# Substitutions in an antibody Fv against SsgB

The target is sporulation-specific cell division protein SsgB.

Target sequence: MNTTVSCELHLRLVVSSESSLPVPAGLRYDTADPYAVHATFHTGAEETVEWVFARDLLAEGLHRPTGTGDVRVWPSRSHGQGVVCIALSSPEGEALLEAPARALESFLKRTDAAVPPGTEHRHFDLDQELSHILAES

The site lay mostly on its strands, taking in His10, Arg12, Val15, Leu21, Pro22, Pro24, Phe41 and the Ser90 to Ala95 region, plus the loop from Thr43 to Glu46.

Starting heavy and light variable domains: VH: QVQLVQSGAEVKKPGASVKVSCKASGYNFKDSFINWVRQATGQGLEWMGWILPSSGETGYAQKFQGRVTMTRNTSISTAYMELSSLRSEDTAVYYCARLTISLFGKHRLYWGQGTTVTVSS VL: QSVLTQPPSVSAAPGQKVTISCSGSSSNIGLFSVSWYQQLPGTAPKLLIYDDNKRPSGIPDRFSGSKSGTSATLGITGLQTGDEADYYCGTLDLTGIFYLVFGGGTKLTVL

In silico complex, binder last:
Amino acid sequence: MNTTVSCELHLRLVVSSESSLPVPAGLRYDTADPYAVHATFHTGAEETVEWVFARDLLAEGLHRPTGTGDVRVWPSRSHGQGVVCIALSSPEGEALLEAPARALESFLKRTDAAVPPGTEHRHFDLDQELSHILAES
Amino acid sequence: QVQLVQSGAEVKKPGASVKVSCKASGYNFKDSFINWVRQATGQGLEWMGWILPSSGETGYAQKFQGRVTMTRNTSISTAYMELSSLRSEDTAVYYCARLTISLFGKHRLYWGQGTTVTVSS
Amino acid sequence: QSVLTQPPSVSAAPGQKVTISCSGSSSNIGLFSVSWYQQLPGTAPKLLIYDDNKRPSGIPDRFSGSKSGTSATLGITGLQTGDEADYYCGTLDLTGIFYLVFGGGTKLTVL
């Protein structure tokens, strides 16, 4: 049985040391894709922006700087509140987002309840079964 | 088809307030900023502020801080701009505009038809 | 003064070309895409160019846009008398609160 954990929140798109814009966003975790968190950023048009993050990347980023290449995540504070900074890189440029740390943590705890860390393989065995079948043929 | 349909023309006396409505259709109203821009006769475009309908957060130009209030009713996809303590210099066409932005600096505006507000004694 | 600087007027004969400049700064044109708007008398501004150089459907290719550094340019070739209008550049600015900025407008006269 496949379950979806989801959360809607407002991120801040950081544009300078003193300026940011609210960006509505949705986080989604499907137990059928147990390693990934899908983030949809609502930039106001039919053209929604979707990014896929490793669940463990976001979990690590709550506590310490982490990430490679296109996605870097680290804890910080903004206006006296805990945030998680998310730096995104693409051919179109770079963006810096702030997510409320409590909201991200609460979401990740719900995903952990659905698929405990270290048990993801139980929900994603199909590729291993196919590889096994192909090796025997 | 994105449409922004504004309320009709208003005639006001100095010291009064005006509230202009902007009904949106053709997109998800909650997810786009609504900006208000005015233009006095023979003058350029003057930005007044924005509202994000999903949260109700606003950002006002300093010139209008204290006189402008931007609100919305998401159940009817309508944004409002109220300007108080009107003066003759506030006579202008008032536009609402839907703003889309990308994470990487691209933007687009979709304009309403405008609402003429005349302030005279 | 407008945050974005445009010439107040330009003119040329039918069939000729004209360019309209828009000068900004690193906090606006240097970071964000530029749009151009045509405004005929008594009407709302109409999107002419977006994302620096793209035309919406229905805008003829004799309208073009470009951006270099902190400046943008609208080009109009094959001028027609129907092109007489005010033209505005617009973009976003990060100074203070995040907001829209516009040029002061350029009146195009076709002589």

All structures and binding outcomes here came from computation, and none was measured. Numbering runs sequentially along each chain. Antibody residues are labelled heavy or light, and the parent sequence means the best design at that point.

## Light Leu94Pro

Light Leu94Pro was predicted to boost binding greatly. In CDR-L3, the leucine had touched target Val15 and hydrogen-bonded through its backbone to target Ser19. Proline kept both interactions and added target Ser16, although heavy Ile101 lost a hydrogen bond to target Thr43. Proline restricts the backbone, so it may have steadied the loop in a suitable shape. This variant became the parent sequence.

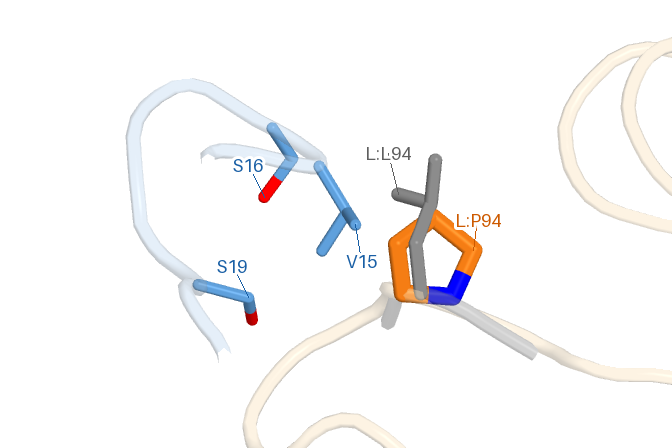
Light Leu94Pro near target Val15, Ser16 and Ser19, with the old side chain gray, the new one orange and target residues blue. Only one of the repeated predictions is pictured each time, with dashes for its possible hydrogen bonds; the text follows the consensus of the predictions, so the two can differ.

## Heavy Leu103His

This substitution was predicted to diminish binding sharply. The CDR-H3 leucine had rested against target Phe41 and Thr43. The variant could not be placed reliably, so its contacts are unknown, but a polar imidazole may suit this largely hydrophobic spot poorly.

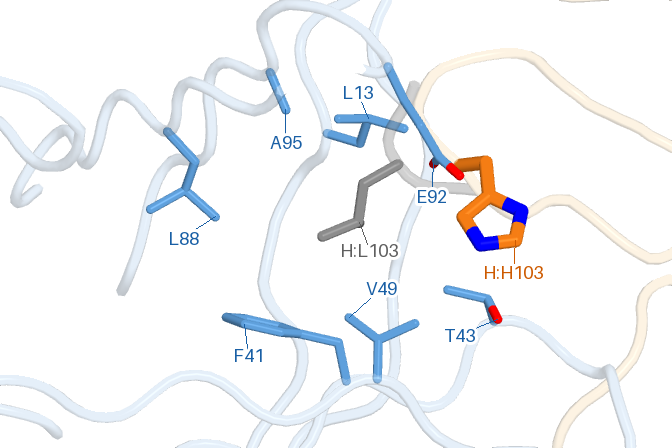
Heavy Leu103His laid onto the parent's pose, near target Leu13, Phe41 and Thr43.

## Heavy Glu57Trp

Heavy Glu57Trp was predicted to diminish binding greatly. In CDR-H2, glutamate had formed a salt bridge with target Arg12 and touched target Pro22. Tryptophan met target His10 instead, while other heavy-chain contacts disappeared and light-chain contacts formed. The new packing apparently could not replace the charge pair.

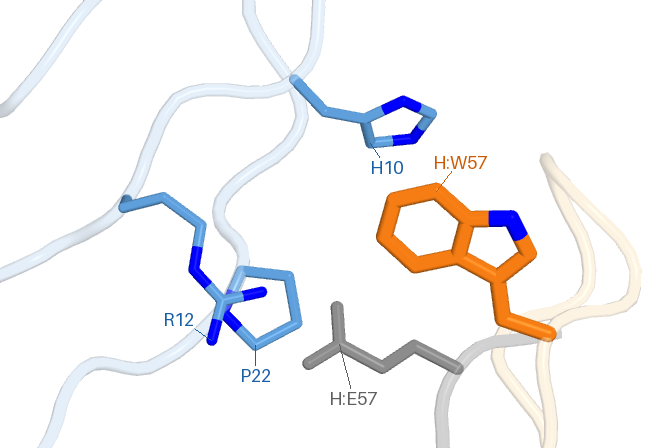
Heavy Glu57Trp with target His10, Arg12 and Pro22.

## Heavy Phe104Thr

Threonine here was predicted to diminish binding. The CDR-H3 phenylalanine had lain across target Ser90, Glu92, Gly93, Glu94 and Ala95, whereas threonine reached only Gly93. Heavy Leu103 picked up target Leu13, which probably did not make up for losing the ring's broad surface.

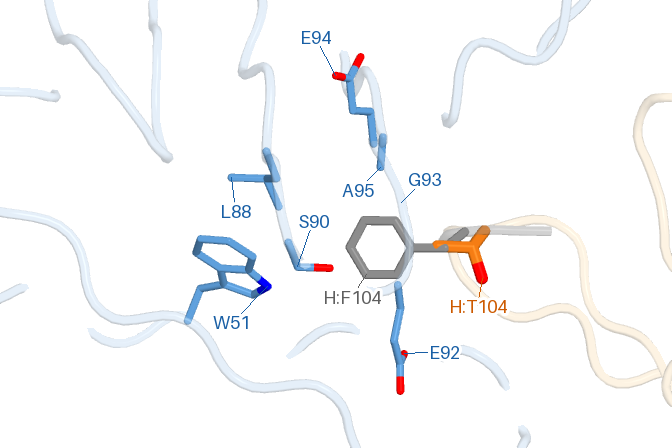
Heavy Phe104Thr beside target Ser90 and Glu92 to Ala95.

## Heavy Leu103Ile

Predicted binding was about the same with heavy Leu103Ile. Isoleucine kept target Phe41 and exchanged target Thr43 for Ala95. Among other shifts, heavy Arg108 gained a salt bridge with target Glu46 and heavy Arg98 lost its hydrogen bond to target Gly44. A similarly sized aliphatic residue seemed acceptable, but the parent sequence kept leucine.

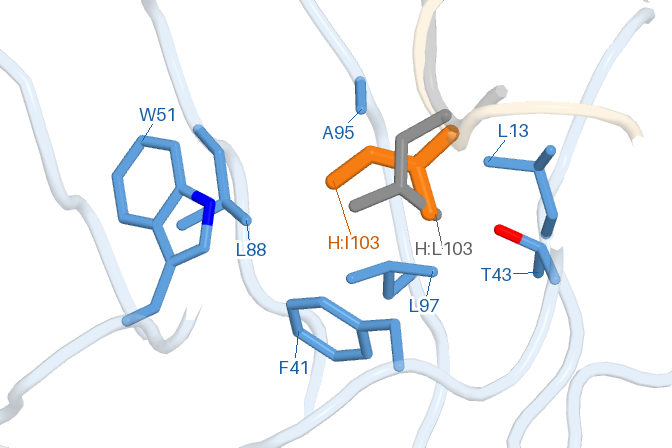
Heavy Leu103Ile among target Phe41, Thr43 and Ala95.

## Heavy Phe104Tyr

Tyrosine left predicted binding essentially unchanged and was not carried forward. Its ring still covered target Glu92 to Ala95, and the contact with target Ser90 became a hydrogen bond. That bond may only have repaid the cost of taking the hydroxyl out of water.

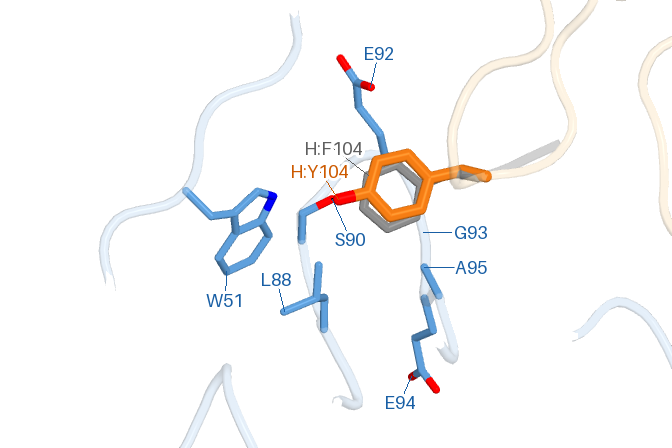
Heavy Phe104Tyr with target Ser90 and Glu92 to Ala95.

## Heavy Ser54Leu

Heavy Ser54Leu was predicted to diminish binding substantially. The CDR-H2 serine had hydrogen-bonded to target His10. Leucine leaned on target Pro24 instead, and heavy Ser55 also lost touch with His10. Either added bulk or the missing bond could have been responsible, and this variant alone could not separate them.

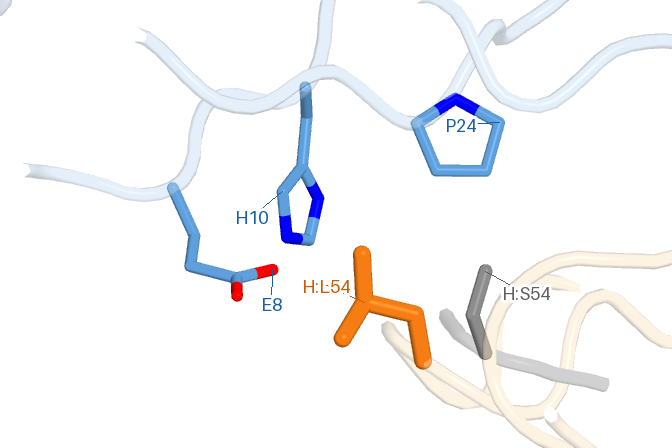
Heavy Ser54Leu near target Glu8, His10 and Pro24.

## Heavy Phe104Arg

Arginine at this position was predicted to diminish binding severely. It hydrogen-bonded to target Ser90 and the backbone of target Gly93, but gave up the ring's packing along that stretch. Even with target glutamates nearby, a flexible, charged side chain seemed a poor replacement for an aromatic face.

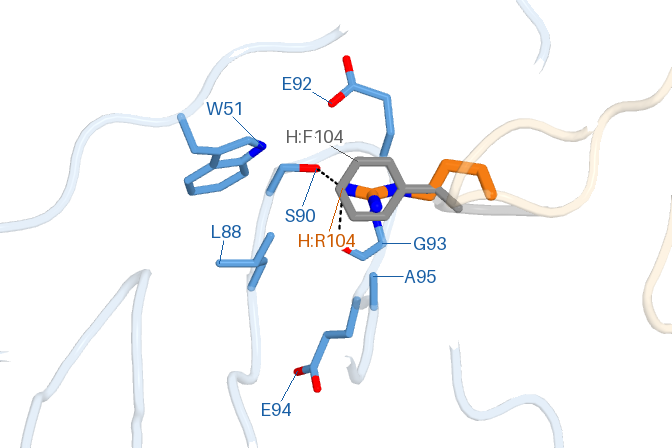
Heavy Phe104Arg beside target Ser90, Glu92, Gly93 and Glu94.

## Heavy Glu57Val

This variant was predicted to bind far more weakly. Valine made no lasting target contact, giving up both the Arg12 salt bridge and the Pro22 contact, and heavy Phe33 came away from target Leu21. Since both a large and a small uncharged replacement fared badly, the carboxylate was probably important.

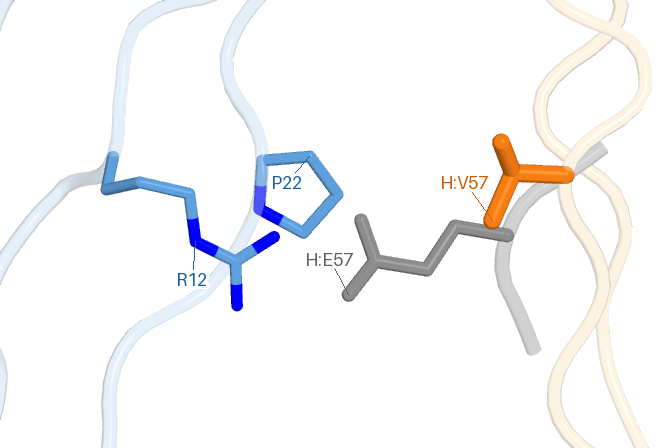
Heavy Glu57Val with target Arg12 and Pro22.

## Heavy Leu103Tyr

Heavy Leu103Tyr was predicted to diminish binding greatly. No dependable complex emerged to show what replaced leucine's contacts with target Phe41 and Thr43. Taken with histidine and isoleucine, the result suggested a space suited to aliphatic side chains and unsuited to rings bearing polar groups.

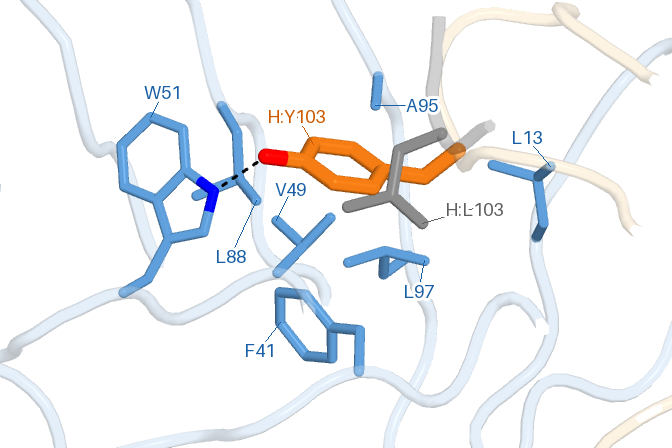
Heavy Leu103Tyr among target Leu13, Phe41, Trp51 and Leu88.

## Heavy Asp31Tyr

Tyrosine in this CDR-H1 position was predicted to boost binding. In the parent sequence, aspartate touched only target His42. Tyrosine kept that contact and extended to target Pro24, plausibly because an aromatic ring sits well against both histidine and proline. The substitution joined light Leu94Pro in the parent sequence.

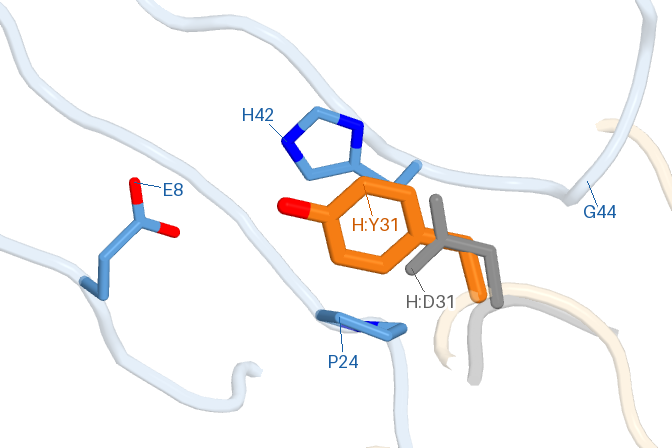
Heavy Asp31Tyr near target Pro24, His42 and Gly44.

## Light Phe98Val

Light Phe98Val was predicted to boost binding. The parent's CDR-L3 phenylalanine touched target Leu21, while valine met both Val15 and Leu21. Heavy Trp50 and heavy Ile101 also gained contact with target Leu21, although light Gly96 lost its backbone hydrogen bond to target Ser19. The smaller residue may have let both chains close around Leu21, and it was carried forward.

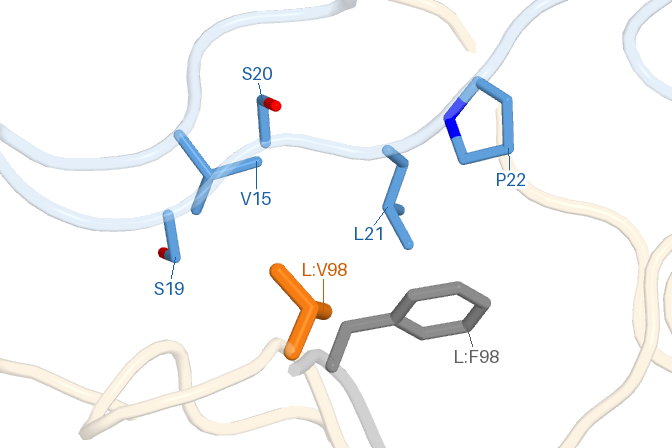
Light Phe98Val with target Val15, Ser19 and Leu21.

## Heavy Arg98His

Predicted binding barely moved with heavy Arg98His. Arginine, at the base of CDR-H3, had hydrogen-bonded to the backbone of target Gly44, while histidine made no persistent contact. Heavy Tyr31 and heavy Ser32 lost their bonds to Gly44 too, so the contacts did not explain the neutral result. Arginine stayed.

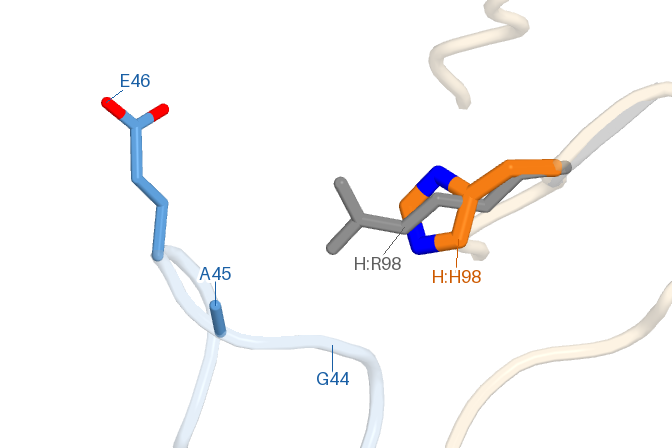
Heavy Arg98His beside target Gly44, Ala45 and Glu46.

## Heavy Thr100Tyr

This substitution made no appreciable difference to predicted binding. The CDR-H3 threonine had touched target Gly44 and Ala45, and tyrosine added target Thr43. Covering more of this loop apparently offered little, and the parent sequence stood.

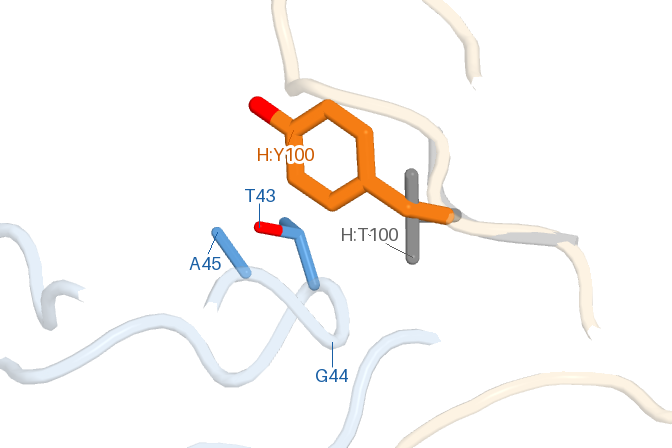
Heavy Thr100Tyr against target Thr43, Gly44 and Ala45.

## Heavy Ser54Ala

With alanine here, predicted binding held about level. It only grazed target His10 and Pro24, and both the serine's hydrogen bond and heavy Ser55's contact with His10 disappeared. Leucine had lost those same interactions, so its large penalty more likely came from bulk. Serine was retained.

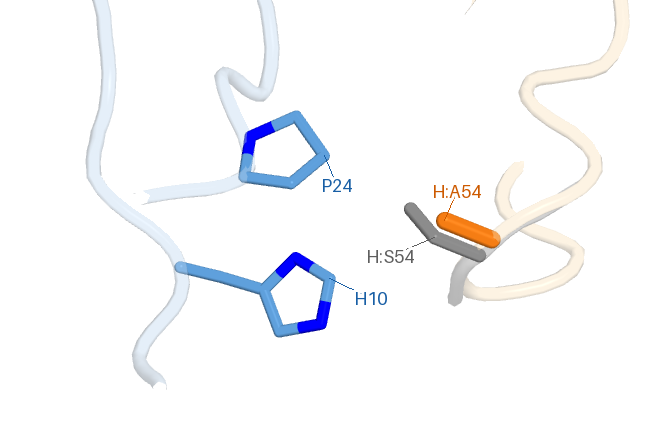
Heavy Ser54Ala near target His10 and Pro24.

## Heavy Thr100Ala

Heavy Thr100Ala was predicted to leave binding much as it was and was not kept. Alanine retained target Gly44 but lost Ala45, while heavy Ile101 traded its contact with target Leu21 for a hydrogen bond to target Thr43. Side-chain size seemed to matter little here.

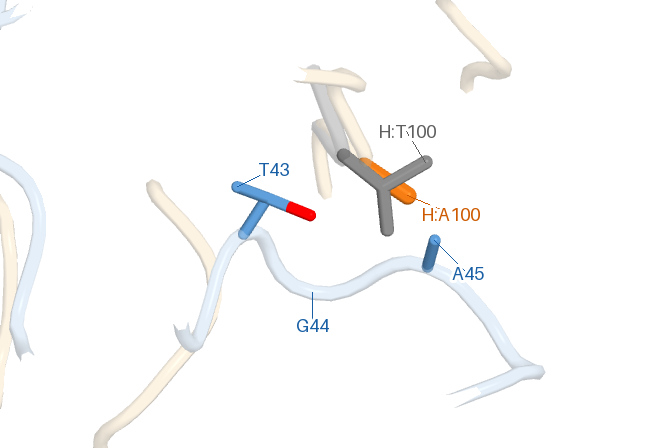
Heavy Thr100Ala with target Thr43, Gly44 and Ala45.

## The resulting design

The best design combined light Leu94Pro/Phe98Val with heavy Asp31Tyr. Together these were predicted to boost binding greatly over the start, with a confidently modelled interface.

Final sequences: VH: QVQLVQSGAEVKKPGASVKVSCKASGYNFKYSFINWVRQATGQGLEWMGWILPSSGETGYAQKFQGRVTMTRNTSISTAYMELSSLRSEDTAVYYCARLTISLFGKHRLYWGQGTTVTVSS VL: QSVLTQPPSVSAAPGQKVTISCSGSSSNIGLFSVSWYQQLPGTAPKLLIYDDNKRPSGIPDRFSGSKSGTSATLGITGLQTGDEADYYCGTLDPTGIVYLVFGGGTKLTVL

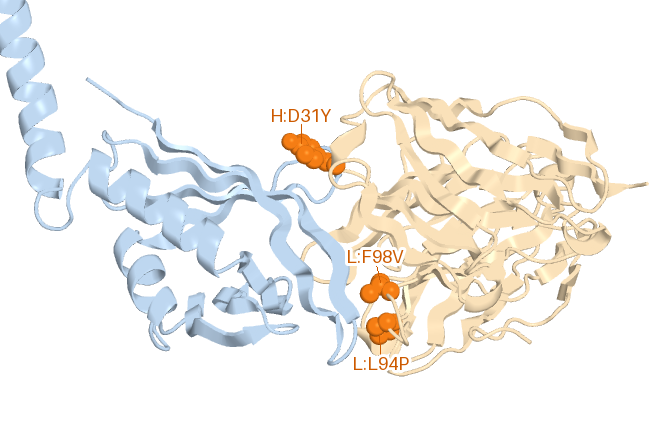
The whole final complex, with the target pale blue, the antibody pale orange and the substituted side chains as orange spheres.

## What SsgB wants from a binder

The predictions favored close hydrophobic packing over target Val15, Leu21, Pro22 and Pro24. Heavy Phe33, Trp50 and Leu52 supplied part of it but were never varied. The gains came from proline at light 94, a compact valine at light 98 and tyrosine at heavy 31.

They also favored keeping glutamate at heavy 57 opposite target Arg12, leucine or isoleucine at heavy 103 against target Phe41, phenylalanine or tyrosine at heavy 104 over target Glu92 to Ala95, and a small residue at heavy 54. Heavy 98 and 100, facing the target's Gly44 loop, tolerated the replacements tried.

The changes to avoid, by these predictions, were hydrophobic replacements at heavy 57, bulk at heavy 54, histidine or tyrosine at heavy 103, and loss of the ring at heavy 104, even when new hydrogen bonds took its place.